Nanobody design against a Bacillota ASCH domain-containing protein

Target sequence: MRALSLRPDYAWEVLTGEKVFEYRTWPTKHRGDLLICATAKKIEGFISRHAIVVVEVTDCQKLSDGTYAWKLDNIRCIKPFPVKGQQRLFNVDDSLIEYPCEQDIIVIDGEEYVTDQFFDQYYEALVD

Starting nanobody, numbered sequentially rather than by an antibody scheme: QVQLVESGGGLVRTGGSLRLSCAASGSTSTILFWKWYRQAPGLQREWIATISRRGRVRYASSVEGRFTGSRENEETVYLYLNNLEPEDTAVYYCEVVTRKQFTSYWGQGTQVTVSS

Structure prediction before any mutation:
């Protein structure tokens, strides 16, 4: 899977749906799945050095200041795993990417939610 | 969906204290944890505390020992601000992170102003 490294706080904002655009000084032709990884920079309250979430790149727009906005959609949480980040786009073996399984999910009013145990085991335990 | 309202901000002198509150409504049973942030003008938003469902609190090193977070109930958390300094002047935000793919919700913020 194509992957991109972000600051730990920005990677978290992608996971939560707050960050819907990634801004870069360079464009991409990549469309489809993108693995968002947190860099090695230690930021209190966030996860570093791990792959955090899978998104879909649906567009890349050139802005008036010459920078590029990459539109991020279709957020899917994963089981975070250690990643040695690289600059720009890089590849991560798809076999490392694990999604929540049936036991990690509960359904409330026809909608899917992660369990408290899934969050505690895979996310809270990794927070700096 | 969850709605959040922060309150308790205001003007206070150096060395003073405030209690901020964050009241959640709507689908509050889906809440995993609360986060407190602050943002001073021209600065990036800063994480300051996380309050878990079980009431455990983690703090940024910049506020540890001066600020105290607590959980009142499933819908309300507090942040006690003590020994306030002018550098603590900011808009204080509450974020709730939910079980629904970690989707988050934000309040509008409450202004804290610390005068010298």
């Amino acid at each position: 899977m194509r992957a991109l490294s972000l600051r730990p706080d920005y990677a978290w904002e992608v996971l939560t749906g707050e960050k819907v655009f990634e801004y870069r000084t360079w464009p991409t032709k990549h469309r489809g799945d993108l693995l968002i990884c947190a860099t090695a920079k230690k930021i209190e309250g966030f996860i570093s050095r791990h792959a955090i979430v899978v998104v879909e790149v649906t567009d890349c727009q050139k802005l008036s200041d010459g920078t590029y906005a990459w539109k991020l959609d279709n957020i899917r949480c994963i089981k975070p795993f250690p990643v040695k980040g690289q600059q720009r786009l890089f590849n991560v073996d798809d076999s490392l990417i694990e999604y929540p399984c049936e036991q990690d999910i509960i359904v409330i009013d026809g909608e899917e939610y992660v369990t408290d145990q899934f969050f505690d085991q895979y996310y809270e335990a990794l927070v700096d | 969906q969850v709605q959040l309202v922060e309150s308790g901000g205001g003007l206070v002198r150096t060395g003073g204290s405030l209690r901020l509150s964050c009241a959640a409504s709507g689908s509050t049973s889906t809440i995993l944890f609360w986060k407190w942030y602050r943002q001073a003008p021209g600065l990036q938003r800063e994480w300051i505390a996380t309050i878990s469902r079980r009431g455990r609190v983690r703090y940024a090193s910049s506020v540890e020992g001066r600020f105290t977070g607590s959980r009142e109930n499933e819908e309300t958390v507090y942040l006690y601000l003590n020994n306030l300094e002018p550098e603590d002047t900011a808009v204080y935000y509450c974020e709730v992170v939910t079980r629904k793919q970690f989707t988050s919700y934000w309040g509008q913020g409450t202004q804290v102003t610390v005068s010298s």

All structures and all shifts in binding described here are computed predictions, and none has been checked by measurement.

Problem: The starting design is the current lead. What follows from changing T to N at position 50, in the binder's CDR2?

Solution: The change is predicted to boost binding, and this candidate becomes the current lead. T50 has no consistent contact with the target, while N50 just grazes target G45. So faint a contact does not explain the gain.

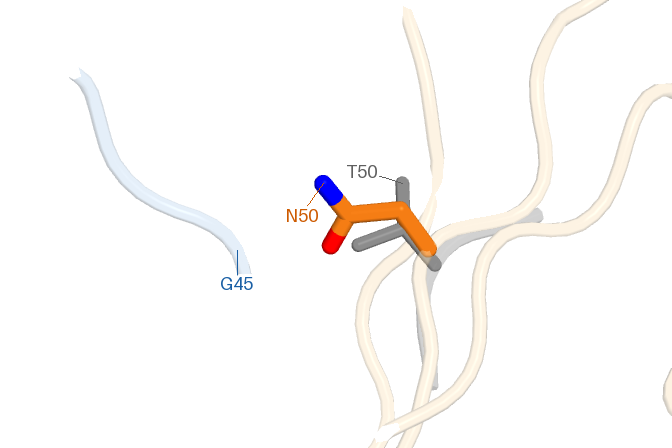
T to N at position 50 near target G45, with the old side chain in gray, the new one in orange and target residues in blue. Each close-up shows one of several predicted models, with close polar atoms joined by dashes; the discussion ignores those that don't recur across predictions.

Problem: How does a candidate with L to R at position 32, in CDR1, compare with the current lead?

Solution: It is far inferior by the score and is dropped. L32 rests against F119 in a target helix, whereas with R32 the complex cannot be modelled reliably. A plausible inference is that this spot suits a compact hydrophobic group better than a long, charged one.

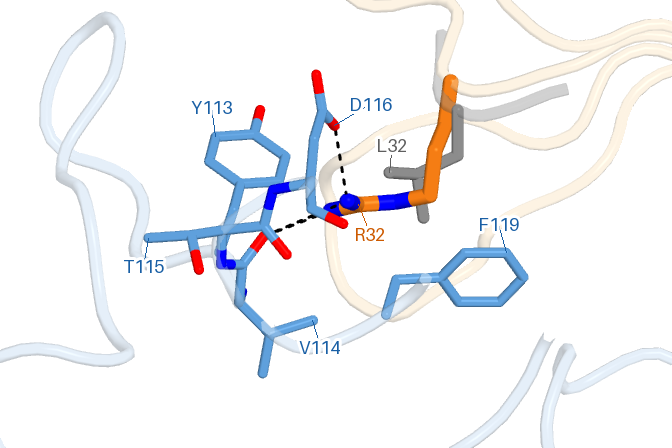
L to R at position 32, with target Y113, V114, D116 and F119.

Problem: What is the effect of F to I at position 102, in CDR3?

Solution: The calculation strongly disfavors it, so F102 stays. The phenylalanine nestles among target L15, C77, V114, F119 and Y123, a largely hydrophobic pocket. The isoleucine candidate yields no trustworthy binding arrangement. Isoleucine is also hydrophobic, so the ring's size and flat shape probably matter.

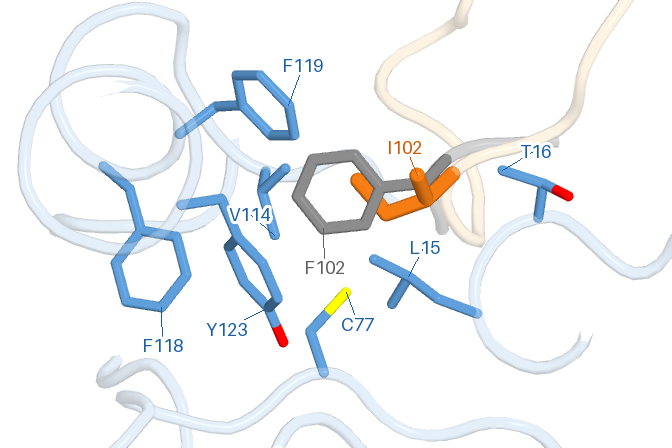
F to I at position 102, with target L15, C77, V114, F119 and Y123.

Problem: Also in CDR3, a candidate has K to A at position 100. How does it fare?

Solution: It is predicted to diminish binding and is not kept. Binder K100 forms a salt bridge with E111 and leans on Y113, both in target strand segments. Alanine still touches Y113 but cannot pair with a charge. Losing that pairing is the likely cost, despite a new salt bridge between binder R56 and target E124.

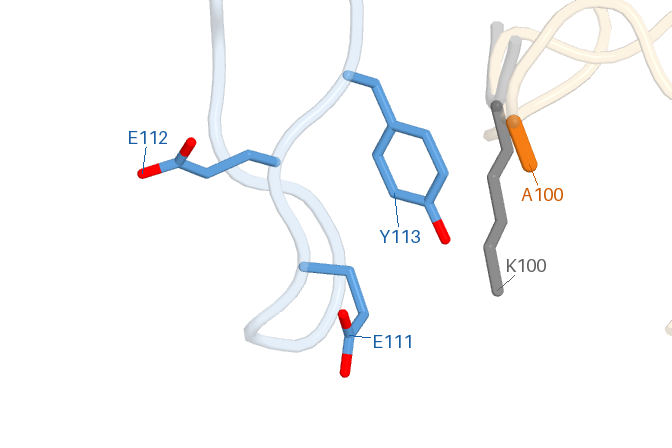
K to A at position 100, with target E111 and Y113.

Problem: What does S to D at position 104, in CDR3, do?

Solution: This candidate is far inferior by the score, and serine is retained. S104 only brushes target T16, and D104 leaves the binder without a dependable placement. Target E18 is nearby, so repulsion between negative charges is a possible cause.

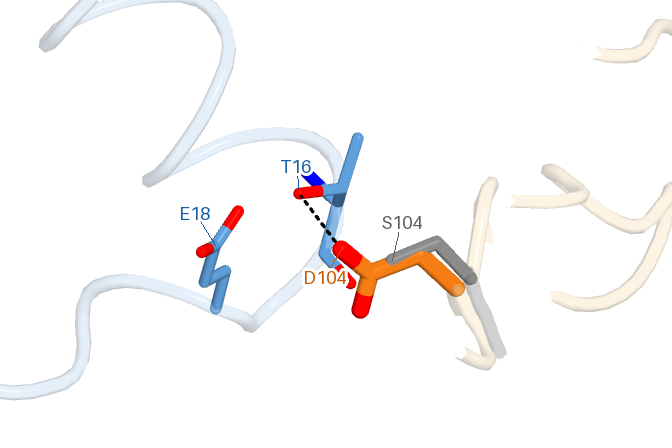
S to D at position 104, with target T16 and E18.

Problem: How does the calculation treat F to E at position 102?

Solution: It strongly disfavors the change, leaving the current lead in place. The contacts of F102 with target L15, C77, V114, F119 and Y123 give way to a complex too uncertain to interpret. Burying a carboxylate among nonpolar groups is generally costly, and glutamate also lacks the ring that seems to fit here.

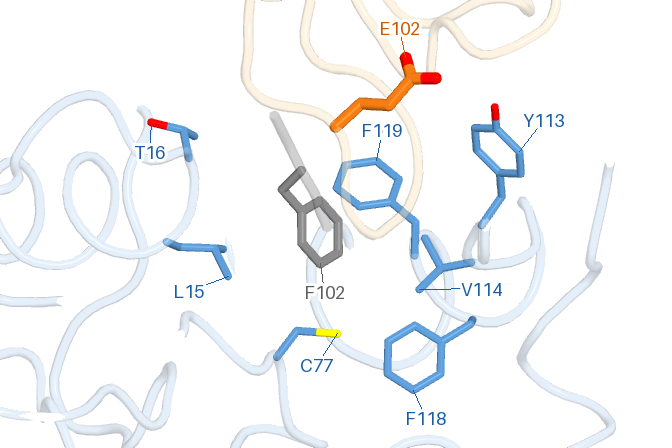
F to E at position 102, laid onto the earlier design's pose, with target L15, C77, V114 and F119.

Problem: What happens with K to G at position 35, in CDR1?

Solution: Predicted binding is essentially unchanged, and the current lead stands. K35 skims target W12, G45 and F46, while glycine makes no lasting contact. Binder V97 also loses touch with W12. These contacts appear to contribute little.

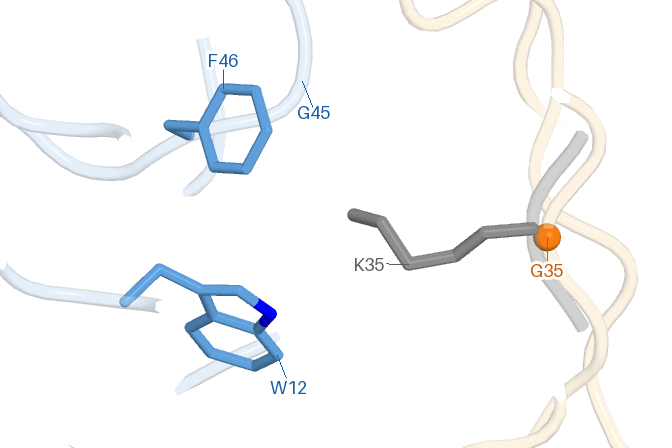
K to G at position 35, with target W12, G45 and F46.

Problem: A candidate carries F to L at position 33, in CDR1. Where does it rank?

Solution: It is far superior by the score and becomes the current lead. F33 lies against target W12 and F119, and L33 keeps only F119. Binder V97 leaves W12, while in CDR2, R54 settles against target D116 and D120, and R56 against E124. The smaller hydrophobic side chain may let the binder sit more closely along this acidic helical stretch.

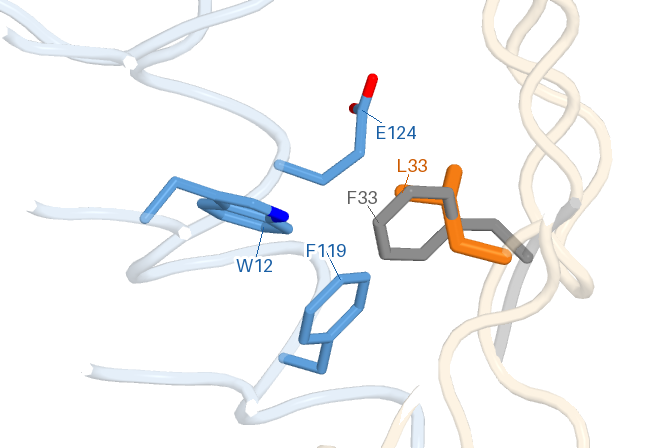
F to L at position 33, with target W12, F119 and E124.

Problem: With L33 in place, what comes of L to Y at position 32?

Solution: The change is predicted to diminish binding, so L32 remains. Leucine contacts target D116 and F119. Tyrosine keeps both, reaches V114 and T115, and hydrogen bonds to the V114 backbone. However, binder R99 loses its own bond to that backbone, and R56 loses its snug contact with E124. The bulkier residue may be displacing useful neighbors.

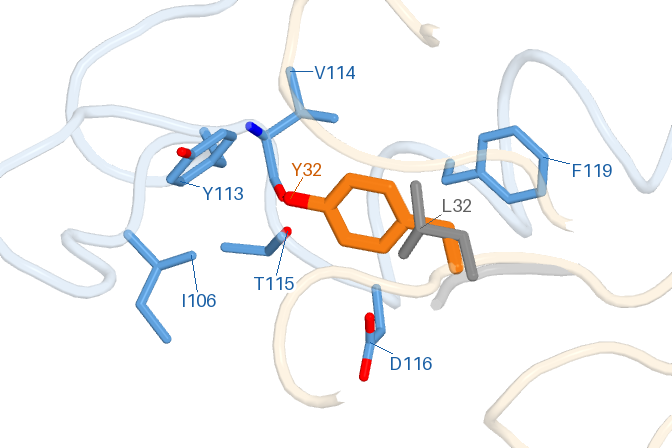
L to Y at position 32, with target V114, T115, D116 and F119.

Problem: What is predicted for F to R at position 102?

Solution: Binding is predicted to diminish sharply, and the candidate is discarded. Where phenylalanine fills the pocket of target L15, C77, V114, F119 and Y123, arginine merely grazes T16 and G17. Binder R54 also loses its salt bridge to target D120, and S104 its hydrogen bond to E18. The pocket seems no more welcoming to positive charge than to negative.

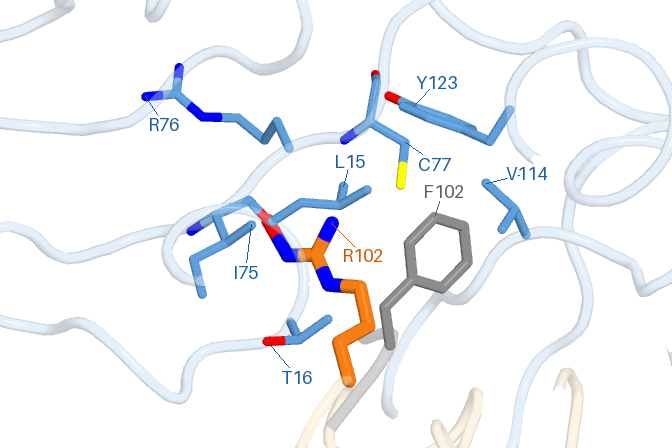
F to R at position 102, with target L15, T16, C77, V114 and Y123.

Problem: In CDR2, how much does R to G at position 54 matter?

Solution: The score is about level, so the current lead keeps R54. The arginine lies along target D116 and D120 and forms a salt bridge with D120, which glycine hardly reaches. That bridge appears dispensable, perhaps because water competes for charges at the surface.

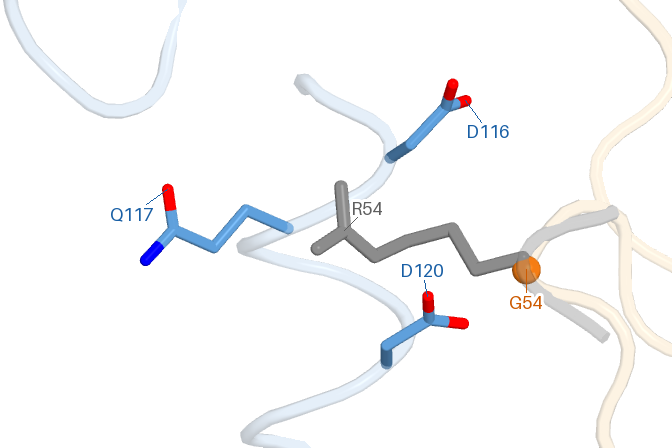
R to G at position 54, with target D116, Q117 and D120.

Problem: What results from N to D at position 50?

Solution: The calculation is indifferent, and N50 stays. Asparagine lightly touches target G45, E124 and V127, and aspartate only G45. Elsewhere, binder R45 gains a salt bridge to target E18, while R54 and R56 lose close contacts with the acidic stretch. A side chain of similar size seems tolerated even when negatively charged.

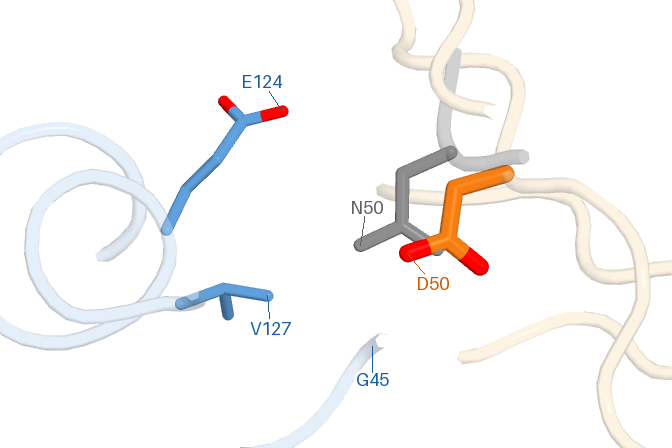
N to D at position 50, with target G45, E124 and V127.

Problem: How does N to Y at position 50 compare with the current lead?

Solution: It is far inferior by the score and is set aside. Tyrosine replaces the glancing contacts of asparagine with a hydrogen bond to target E124 and close contact with V127. Meanwhile, binder R58 loses both its salt bridge and its backbone hydrogen bond to E124. The large ring probably intrudes on a site that R58 serves better.

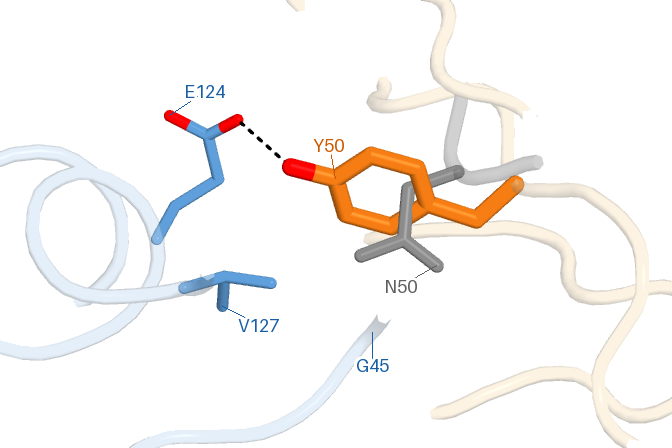
N to Y at position 50, with target G45, E124 and V127.

Problem: What does F to I at position 102 do now that the current lead carries L33?

Solution: Again the calculation strongly disfavors it, and F102 is kept. This time the contacts can be read: isoleucine meets target L15, T16, C77 and V114, but misses F119 and Y123. Binder R54 also loses its bridge to D120, and R99 its bond to the V114 backbone. Reaching the pocket's aromatic wall appears important.

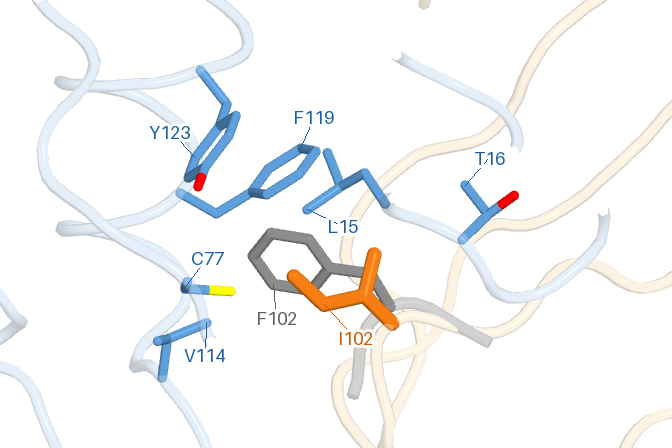
F to I at position 102, with target L15, T16, C77, V114, F119 and Y123.

Problem: What is the outcome of N to K at position 50?

Solution: A large drop in binding is predicted, so N50 stays. Lysine forms a salt bridge with target E124, which asparagine only brushes. Yet binder R54 loses close contact with D116 and D120, and R56 with E124. Aspartate causes those same losses without a penalty, so they are not a sufficient explanation. Taken with tyrosine, the result suggests limited room for a long side chain.

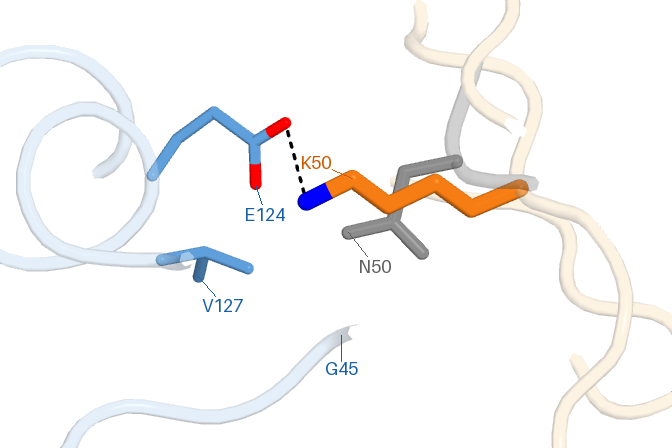
N to K at position 50, with target G45, E124 and V127.

Problem: How does a candidate with L to K at position 33 score?

Solution: It is far inferior, and L33 is retained. Lysine preserves the contact with target F119 and adds a salt bridge to E124, but R54 and R56 lose the close contacts that arrived with leucine. A charge beside the F119 ring may cost more than the bridge repays. Of the residues tried here, the compact hydrophobic one fits best.

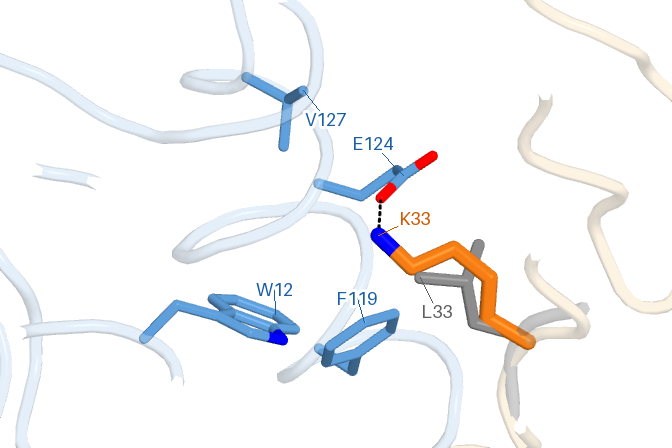
L to K at position 33, with target W12, F119 and E124.

Problem: What follows from R to K at position 58, in CDR2?

Solution: The calculation favors this candidate, which becomes the current lead. Both residues hydrogen bond to the backbone of target E124, A125 and V127 and rest against V127. Lysine gives up arginine's salt bridge and close contact with E124. Binder N50 now hydrogen bonds to E124 and L33 touches it, although the R54 bridge to D120 and the R56 bridge to E124 disappear. The slimmer lysine may free E124 for these other partners.

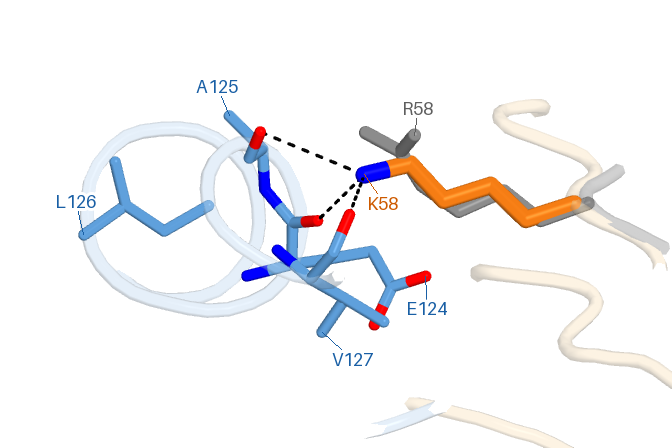
R to K at position 58, with target E124, A125 and V127.

The best design overall combines T to N at position 50, F to L at position 33 and R to K at position 58. It is far superior to the start by the score, and its interface is modelled with confidence.

Final sequence: QVQLVESGGGLVRTGGSLRLSCAASGSTSTILLWKWYRQAPGLQREWIANISRRGRVKYASSVEGRFTGSRENEETVYLYLNNLEPEDTAVYYCEVVTRKQFTSYWGQGTQVTVSS

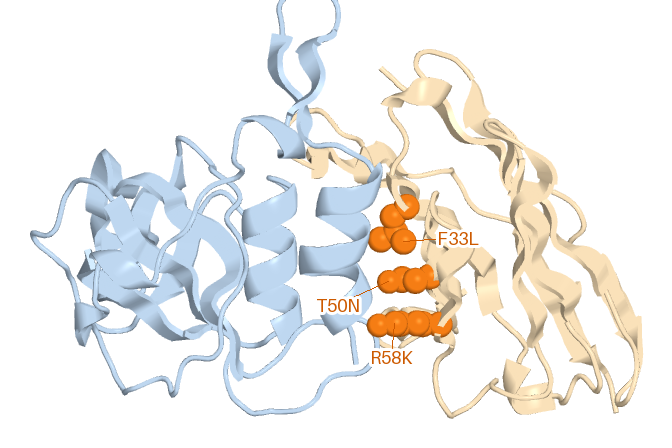
The whole final complex, with the target in pale blue, the binder in pale orange and the side chains that differ from the start as orange spheres.

Against this target, the predictions favor a hydrophobic center ringed by polar and basic residues. Binder position 102 does best with phenylalanine in the pocket of target L15, C77, V114, F119 and Y123, and positions 32 and 33 with leucine against F119. Around them, the calculation prefers lysine to alanine at 100, a short polar residue such as asparagine at 50 beside target E124, and lysine at 58 against the backbone from E124 to V127. Binder R53, R56 and R99 also pair with target D116 or D120 in the final model, though their importance is untested, while the side chains at 35 and 54 seem expendable.

The predictions argue against charged or smaller branched residues at 102, arginine or tyrosine at 32, phenylalanine or lysine at 33, long or bulky residues at 50, and aspartate at 104 near target E18. On this acidic surface, an added salt bridge or hydrogen bond does not by itself improve predicted binding, and good fit appears to count for more.